The target is the DNA gyrase inhibitor from Bacillales, possibly one domain of the full protein.

Target sequence: MKIKIENLPNYHIAYVRQVGPYGPQNAQTMGKLKNWAKDNNLLHEKAIILGIAQDHPDTTPPEKCRYDACLVISNNYEIDEAVSKSELPGGKYAIYKVKHTAEDIQQAWDEIFTELLNSGYQIDDRSIFERYSIELVEQDYCEICVPVK

Starting binder, the first parent: MKTKEELRKMSPEEILEYFREHFERLVERLRRRGLDSPDVIAMFRRIAFAFYLKLLSDVLSEENQ

Predicted complex (target, then binder):
């Protein structure tokens, strides 16, 4: 698998934050975001949804772990009380398209580690996130977006 | 988990094997809690992967002491 490099714009996001153990609840949190997006007519063909685990599960008490389900919005979109607004910095990202099955992710993991070790890219301090488009989700894919410098 | 200082003493191949073993221990903890469905394991693998990558990058970028 080759690293695909993409220069991303700054993302403005509306998001729902889960605080508590990662697990099946992550899907419910994403459902809340998607419902909000649908109710506001934001869930179009070109909608971009992100998933961001903010806290390391091995070093963070489960009850304090934060997961953000995010929708990319326009800079000027006025949100309501159901969601929060933030910004993710743009720039250079290494993009890995993966299927959601456990087997495919394990194989992609080994290949991505090896490729990054050999490539000379340095991972930046910006967030690593999962990116979903309608097209990707319909094919059971997501993208792992790794900030590089 | 090992510290950055401990990891710097290991080869890249040793670090990758350490991360695999560490993740398998996480999977075992999830299994004991009944949280080992394929979807949950896949989610934790993506999350752990992101944090292991950041740790590896920090270790490699501090190539001198």
């Amino acid at each position: 698998m080759k690293i695909k490099i993409e220069n991303l714009p700054n993302y403005h996001i509306a998001y729902v934050r889960q605080v508590g153990p990662y697990g099946p609840q992550n899907a419910q949190t994403m459902g809340k975001l998607k419902n909000w997006a649908k109710d506001n007519n934001l869930l179009h063909e070109k909608a971009i949804i992100l998933g961001i685990a903010q806290d390391h599960p091995d070093t963070t008490p489960p009850e304090k772990c934060r997961y953000d389900a995010c929708l990319v919005i326009s800079n000027n979109y006025e949100i309501d009380e159901a969601v929060s607004k933030s910004e993710l910095p743009g720039g250079k990202y290494a993009i890995y398209k993966v299927k959601h099955t456990a087997e495919d992710i394990q194989q992609a993991w080994d290949e991505i580690f090896t490729e990054l070790l050999n490539s000379g890219y340095q991972i930046d301090d910006r967030s690593i996130f999962e990116r979903y488009s309608i097209e990707l989700v319909e094919q059971d894919y997501c993208e792992i977006c790794v900030p590089v410098k | 988990m090992k510290t950055k200082e401990e990891l710097r003493k290991m080869s890249p191949e040793e670090i990758l094997e350490y991360f695999r073993e560490h993740f398998e221990r996480l999977v075992e903890r999830l299994r004991r809690r009944g949280l080992d469905s394929p979807d949950v394991i896949a989610m934790f693998r993506r999350i752990a992967f992101a944090f292991y990558l950041k740790l590896l990058s920090d270790v490699l970028s501090e190539e001198n002491q």

All structures and outcomes here were computed rather than measured: each effect is a model's judgement of the interface, and no experiment has confirmed any of them.

The first mutant carried R45E, a swap in the binder's third helix, and was expected to be a weaker binder than the parent. R45 had lain against I105, Q106 and W109 on a target helix. E45 still reached I105 and W109 and touched A102, but lost Q106, while the binder's M43 lost Y22. The swap also reversed the charge close to the target's acidic D110, which may be why it fared worse. R45 stayed.

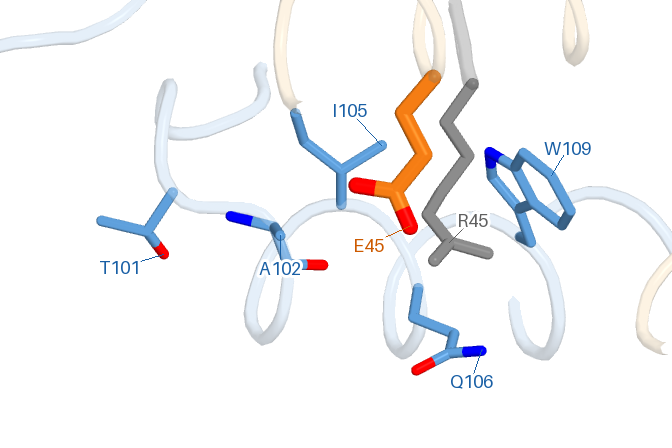
Close-up of R45E, with the old side chain in gray, the new one in orange and the target's T101, A102, I105, Q106 and W109 in blue. Only one of the repeated predictions is pictured each time, with dashes for its possible hydrogen bonds; the description keeps to bonds found in a majority of the models.

The next mutant combined H22Y in the second helix with F44S and R46L in the third, and its predicted affinity was lower. In the parent, H22 hydrogen-bonded to the target's D58, F44 lay against Y22 and P57, and R46 rested on I105 and paired with E130 on a strand. The model found no reliable placement for the mutant, so its new contacts cannot be read. Losing the positive charge opposite E130 is one plausible cause, but the three swaps were not separated. The parent was kept.

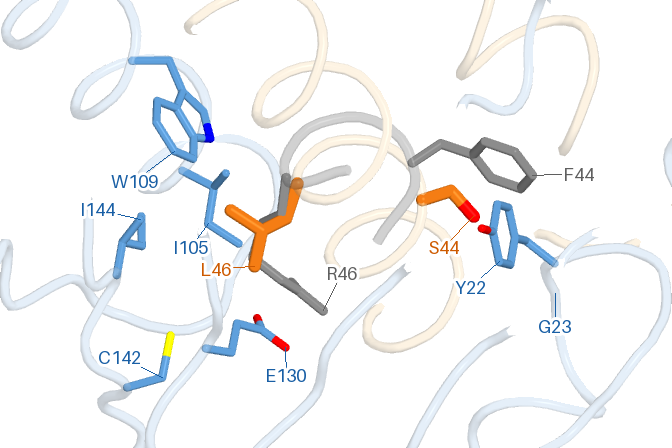
Close-up of R46L and F44S, with the target's Y22, G23, I105, W109 and E130 among the residues drawn.

A42Y, in the third helix, came next, and the modelled interaction got much stronger. A42 had made only marginal contact with H100, T101, A102 and I105 of the target. Y42 lay firmly against the last three, and its side chain hydrogen-bonded to the backbone of T101. Elsewhere, the binder's R33 gained P62 and a salt bridge with E63, although F23 lost W109. A large aromatic side chain probably filled space that alanine left open. Y42 was carried into the new parent.

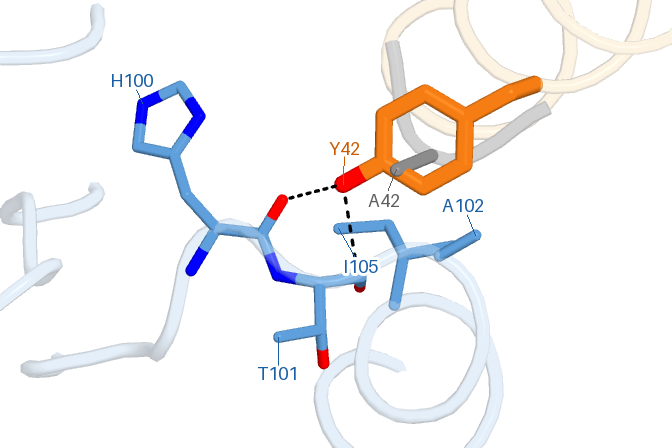
Close-up of A42Y beside the target's H100, T101, A102 and I105.

V40E/M43E placed two acidic side chains near the start of the third helix, and predicted binding was greatly reduced. V40 had only grazed Y22, G23 and P24 of the target, whereas M43 had packed against Y22, G23 and N26. The mutant gave no dependable pose. Two added negative charges beside largely uncharged target residues may have been poorly tolerated, though this pair cannot show which swap mattered. Neither was kept.

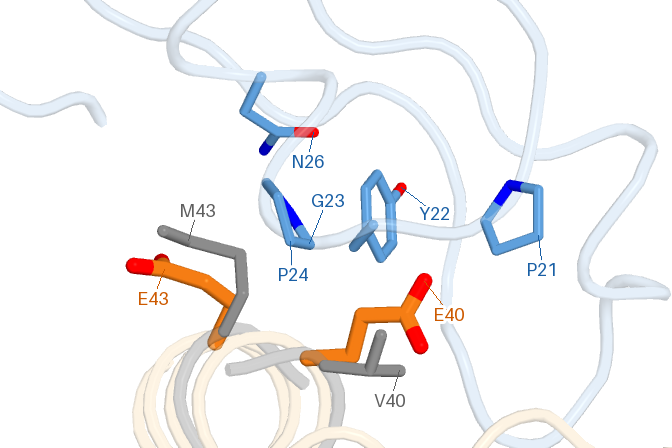
Close-up of M43E and V40E, with the mutant laid onto the earlier design's pose, near the target's P21, Y22, G23, P24 and N26.

L30Y/F49E/L53M, one swap in the second helix and two in the third, was predicted to be severely harmful. The whole binder shifted. Y30 now met F113 and L117 and hydrogen-bonded to T114 of the target. E49, whose phenylalanine had packed on W109 and F113, instead hydrogen-bonded to H56. M53 touched Y22 and A53, far from the greasy cluster of W109, I112, F113, L116, I123 and V146 that L53 had occupied. Putting a charge where an aromatic ring had met other rings probably contributed, but the swaps were tested only together. The parent stood.

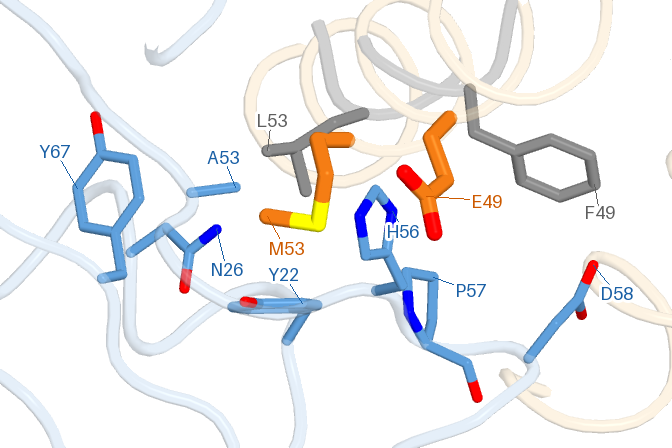
Close-up of L53M and F49E, with the old binder laid onto the new pose, near the target's Y22, A53, H56, P57 and D58.

The mutant M43Y/F51L changed two positions in the third helix and was expected to be a much weaker binder. M43 had packed on Y22, G23 and N26, and F51 on D55, H56 and P57 in a target loop. No trustworthy pose emerged for the mutant. Leucine lacks the flat ring that phenylalanine offers to H56 and P57, a possible reason, but the tyrosine at 43 may have been at fault instead. Both swaps were dropped.

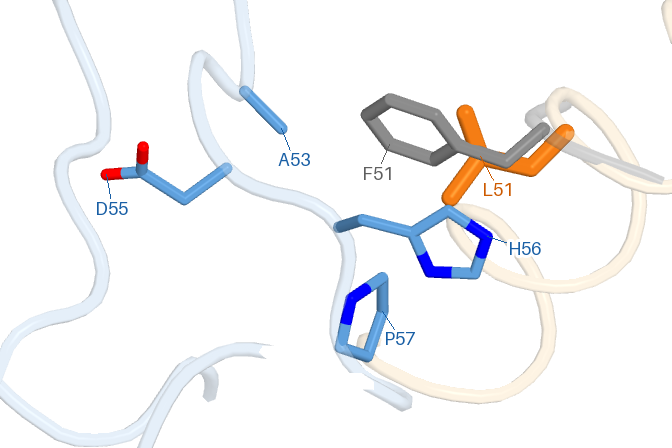
Close-up of F51L, with the mutant laid onto the earlier design's pose, near the target's A53, D55, H56 and P57.

F51M/Y52V replaced two neighboring aromatics, and predicted affinity was far lower. F51 held the same loop contacts as before, while Y52 packed on H56 and D58 and hydrogen-bonded to D58. Again the model could not place the mutant with confidence. Valine cannot make the hydrogen bond that tyrosine made, and both rings were gone, so either loss could account for the drop. The parent was unchanged.

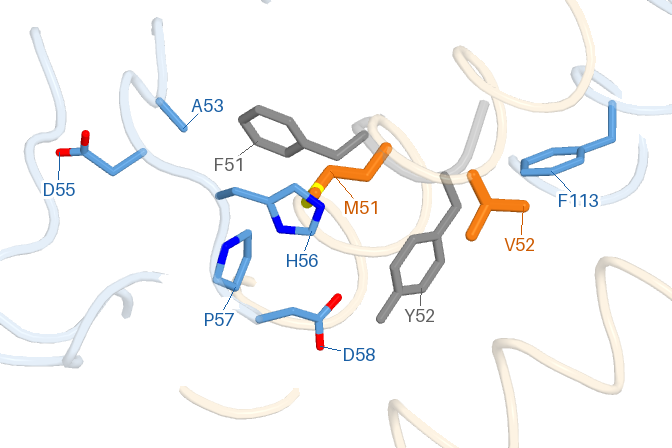
Close-up of F51M and Y52V, with the mutant laid onto the earlier design's pose, near the target's D55, H56, P57, D58 and F113.

F51Y tested the first of those positions alone, and the modelled interaction got much weaker. The only chemical difference was a hydroxyl added to the ring that had rested on D55, H56 and P57 of the target, yet the mutant's pose was unreliable. The extra polar group probably fits poorly among those residues. F51 was retained.

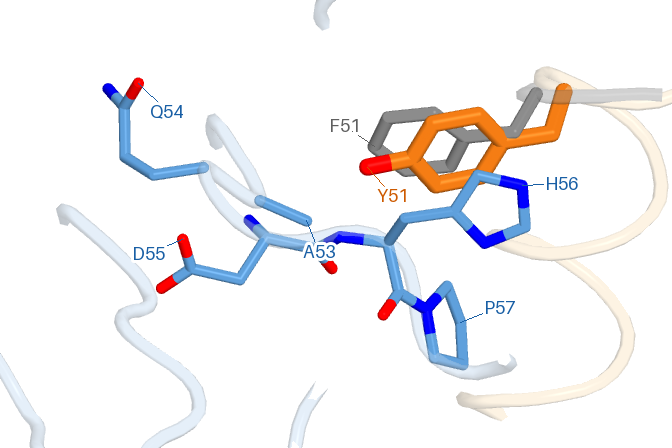
Close-up of F51Y, with the mutant laid onto the earlier design's pose, near the target's A53, Q54, D55, H56 and P57.

R33K, at the end of the second helix, was predicted to be strongly harmful. R33 had packed on P62 and formed a salt bridge with E63 of the target. Lysine keeps the positive charge, but the mutant had no well-defined placement. Charge alone was evidently not enough in the model; arginine's broader charged group may matter here. R33 remained.

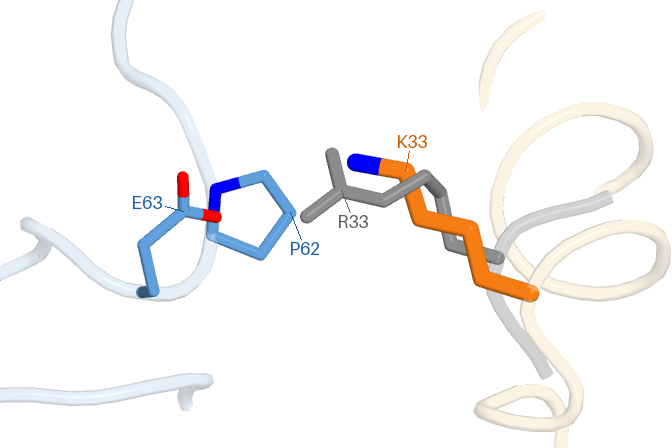
Close-up of R33K, with the mutant laid onto the earlier design's pose, near the target's P62 and E63.

R33A/Y42F/A48F came next, and predicted binding was greatly reduced. A33 touched nothing steadily, so the salt bridge with the target's E63 disappeared. F42 kept T101 and I105 and gained H100, but lost A102 and the hydrogen bond to the T101 backbone. F48 settled on P57, which A48 had merely grazed. The binder's R29 also lost its salt bridge with D58. The missing polar contacts probably outweighed the added greasy ones, though no single swap can be blamed. None was carried forward.

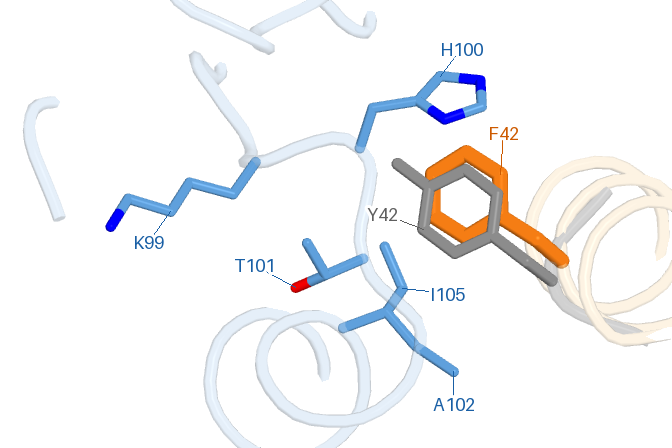
Close-up of Y42F, with the old binder laid onto the new pose, near the target's H100, T101, A102 and I105.

I15A/D39E/M43E altered one residue in the second helix and two in the third, and was expected to be a stronger binder, by a clear margin. I15 had made no steady contact, and A15 just met the target's F113. E39 kept D39's place on P24, while E43 held Y22 and G23 but gave up N26. Nearby, P12 gained T114 and N118, and E13 gained T114; in exchange, R45 lost a hydrogen bond to Q106. The contacts do not single out a cause, but methionine's greasy side chain was apparently not essential at 43. All three swaps entered the new parent.

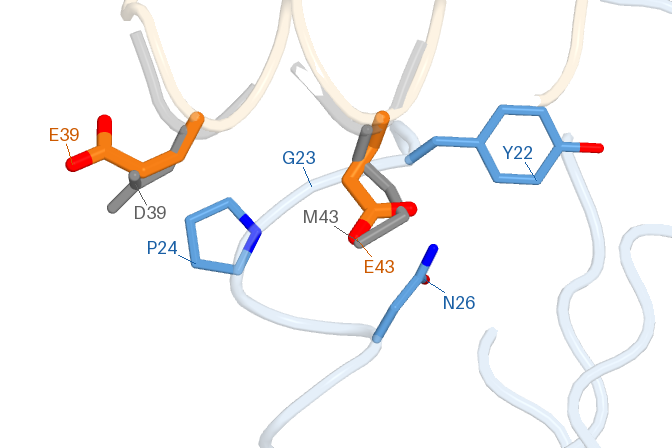
Close-up of M43E and D39E near the target's Y22, G23, P24 and N26.

V40E was then tried by itself, with E39 and E43 now in the parent, and predicted affinity was far lower. V40 still made only light contact with Y22, G23 and P24 of the target, and the mutant's pose could not be trusted. A likely reason is that a further negative charge crowded an already acidic stretch of the binder beside nonpolar P24. Valine stayed at 40.

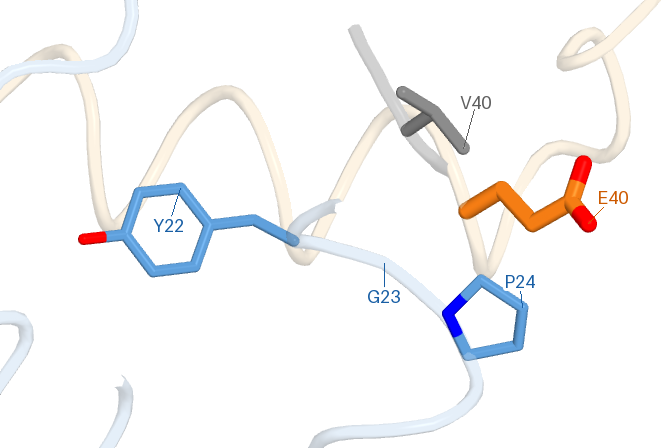
Close-up of V40E near the target's Y22, G23 and P24.

In Y42F/Y52A both swaps removed a tyrosine hydroxyl, and the second removed the ring too; the mutant was predicted to bind much more weakly. F42 kept A102 of the target and added I105. A52, by contrast, only brushed F113, losing H56, D58 and the hydrogen bond to D58. R29 also lost a hydrogen bond to the D58 backbone. Alanine's small size at 52 is the more obvious deficit, but the pair leaves the shares unresolved. Both tyrosines were kept.

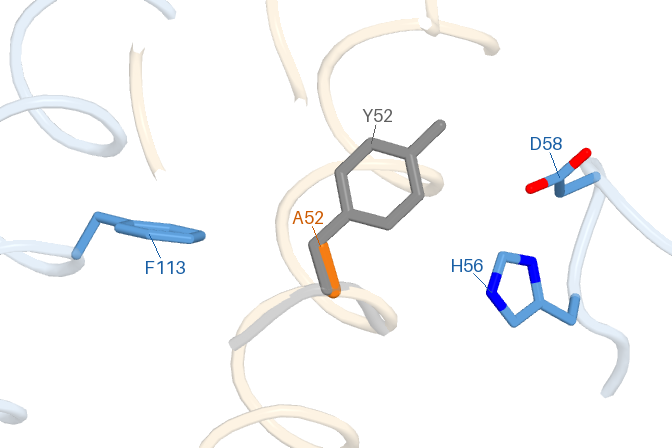
Close-up of Y52A near the target's H56, D58 and F113.

F44T/L56V trimmed two side chains in the third helix, and predicted binding was improved, again clearly. T44 kept the target's P57 but released P21 and Y22, and V56 kept L117 but released F113. Other binder residues shifted: L26 gained D58, S61 gained Q122, and F49 exchanged F113 for W109. Since the direct contacts shrank, they do not explain the gain; smaller side chains may simply have let the neighbors settle better. T44 and V56 joined the parent.

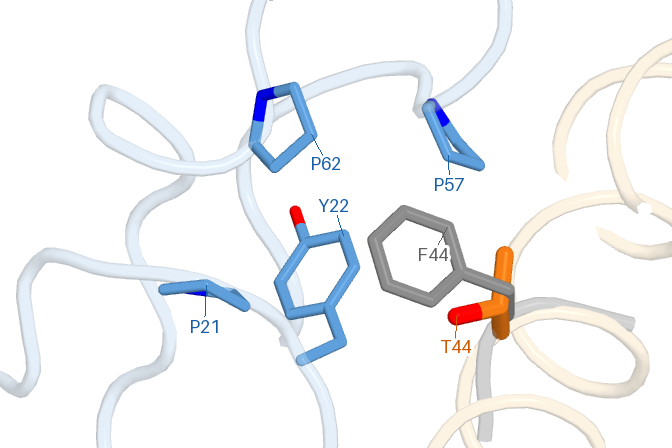
Close-up of F44T near the target's P21, Y22, P57 and P62.

The mutant R46E/Y52Q/L53M was expected to be a far weaker binder. R46 had packed on I105 and paired with E130 of the target, Y52 had bonded to D58, and L53 had packed on F113, L117 and I123. The model offered no convincing pose for the new side chains. Glutamate at 46 would set like charges against each other at E130, a probable problem, but the other two swaps may have contributed. The parent was left as it was.

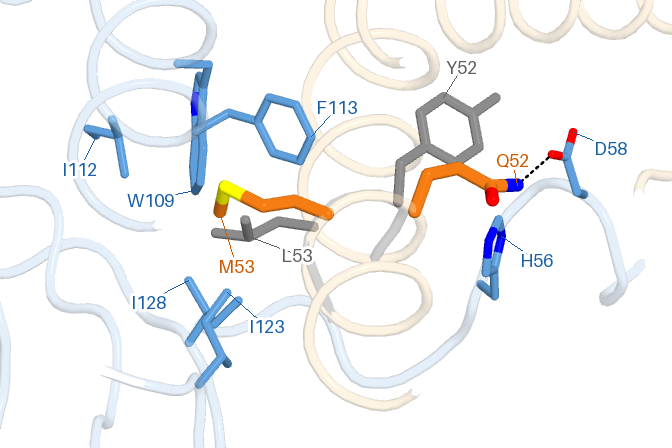
Close-up of L53M and Y52Q near the target's H56, D58, F113 and I123, among others.

Y52L isolated position 52, and the modelled interaction got much weaker. L52 had no steady contact with the target, so the packing on H56 and D58 and the hydrogen bond to D58 all vanished. F49 gained F113 and F51 gained P57, while E13, A15 and L26 each lost a contact. Leucine is greasy but has neither ring nor hydroxyl, which probably explains the drop. Y52 was retained.

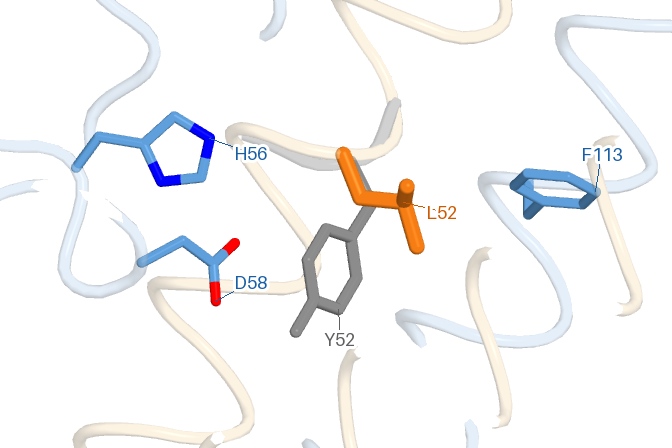
Close-up of Y52L near the target's H56, D58 and F113.

P12K/E43L changed the start of the second helix and a site in the third, and was predicted to be strongly harmful. K12 kept L117 and N118 of the target and hydrogen-bonded to N118, but lost T114. L43 kept G23 and N26 but lost Y22 and the hydrogen bond to N26. E13 lost T114 and its own hydrogen bond to N118. Leucine's inability to bond to polar N26 may have counted, though lysine at 12 is equally suspect. Neither swap was adopted.

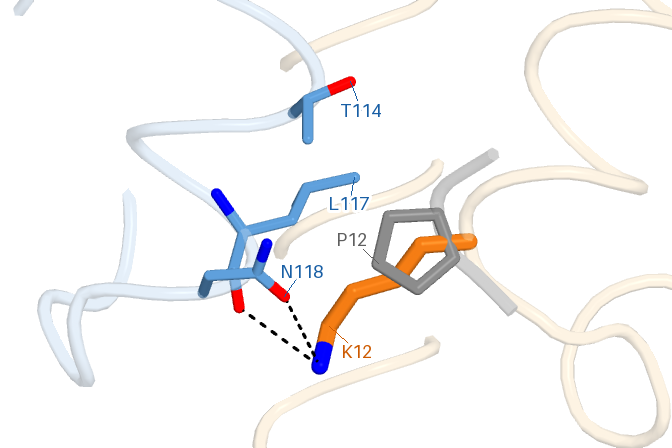
Close-up of P12K near the target's T114, L117 and N118.

R45T removed the arginine that by now packed on Q106 and formed a salt bridge with D110 of the target, and predicted affinity was far lower. T45 made no steady contact. F49 picked up D110 and F113, and A48 picked up P57, but L26 lost P57 and D58, and R29 lost its bond to the D58 backbone. Threonine is short and uncharged, so the lost salt bridge is the likeliest reason. R45 was kept.

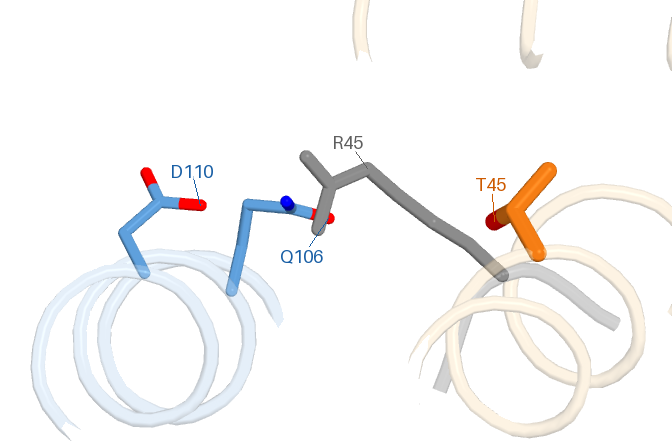
Close-up of R45T near the target's Q106 and D110.

The best design overall was therefore the parent carrying A42Y, I15A, D39E, M43E, F44T and L56V, whose modelled interaction was much stronger than that of the starting binder.

Final binder: MKTKEELRKMSPEEALEYFREHFERLVERLRRRGLDSPEVIYETRRIAFAFYLKLVSDVLSEENQ

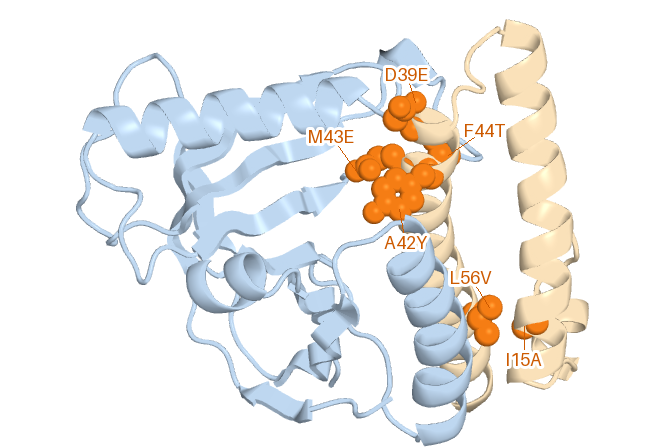
The whole final complex, with the target in pale blue, the binder in pale orange and the side chains that differ from the start shown as orange spheres.

Taken together, the predictions favor a binder that meets this target with aromatic rings and well-placed arginines. Position 51 wants a plain phenylalanine against D55, H56 and P57: even an added hydroxyl was predicted to be costly. Position 52 wants tyrosine, which combines a ring with a hydrogen bond to D58; leucine alone failed there, as did every combination that replaced it. Position 42 gained from a large aromatic in place of alanine, and tyrosine is the safer choice, since phenylalanine appeared only in weaker combinations. Arginine is favored at 33, facing E63, where lysine was not an adequate substitute, and at 45, near D110, where both glutamate and threonine were predicted to be worse. Arginine at 46, opposite E130, also looks valuable, though it was changed only alongside other residues. Leucine at 53 and phenylalanine at 49 fit the greasy surface around W109 and F113, with the same reservation. Acidic side chains need care: one at 40 was predicted to be harmful, yet glutamate at 43 belonged to an improved design. Bulk is not always useful either, as threonine at 44 and valine at 56 arrived together with a predicted gain. The arginines at 20 and 29, which pair with D110 and D58, were never varied, so their importance is only suggested by their contacts.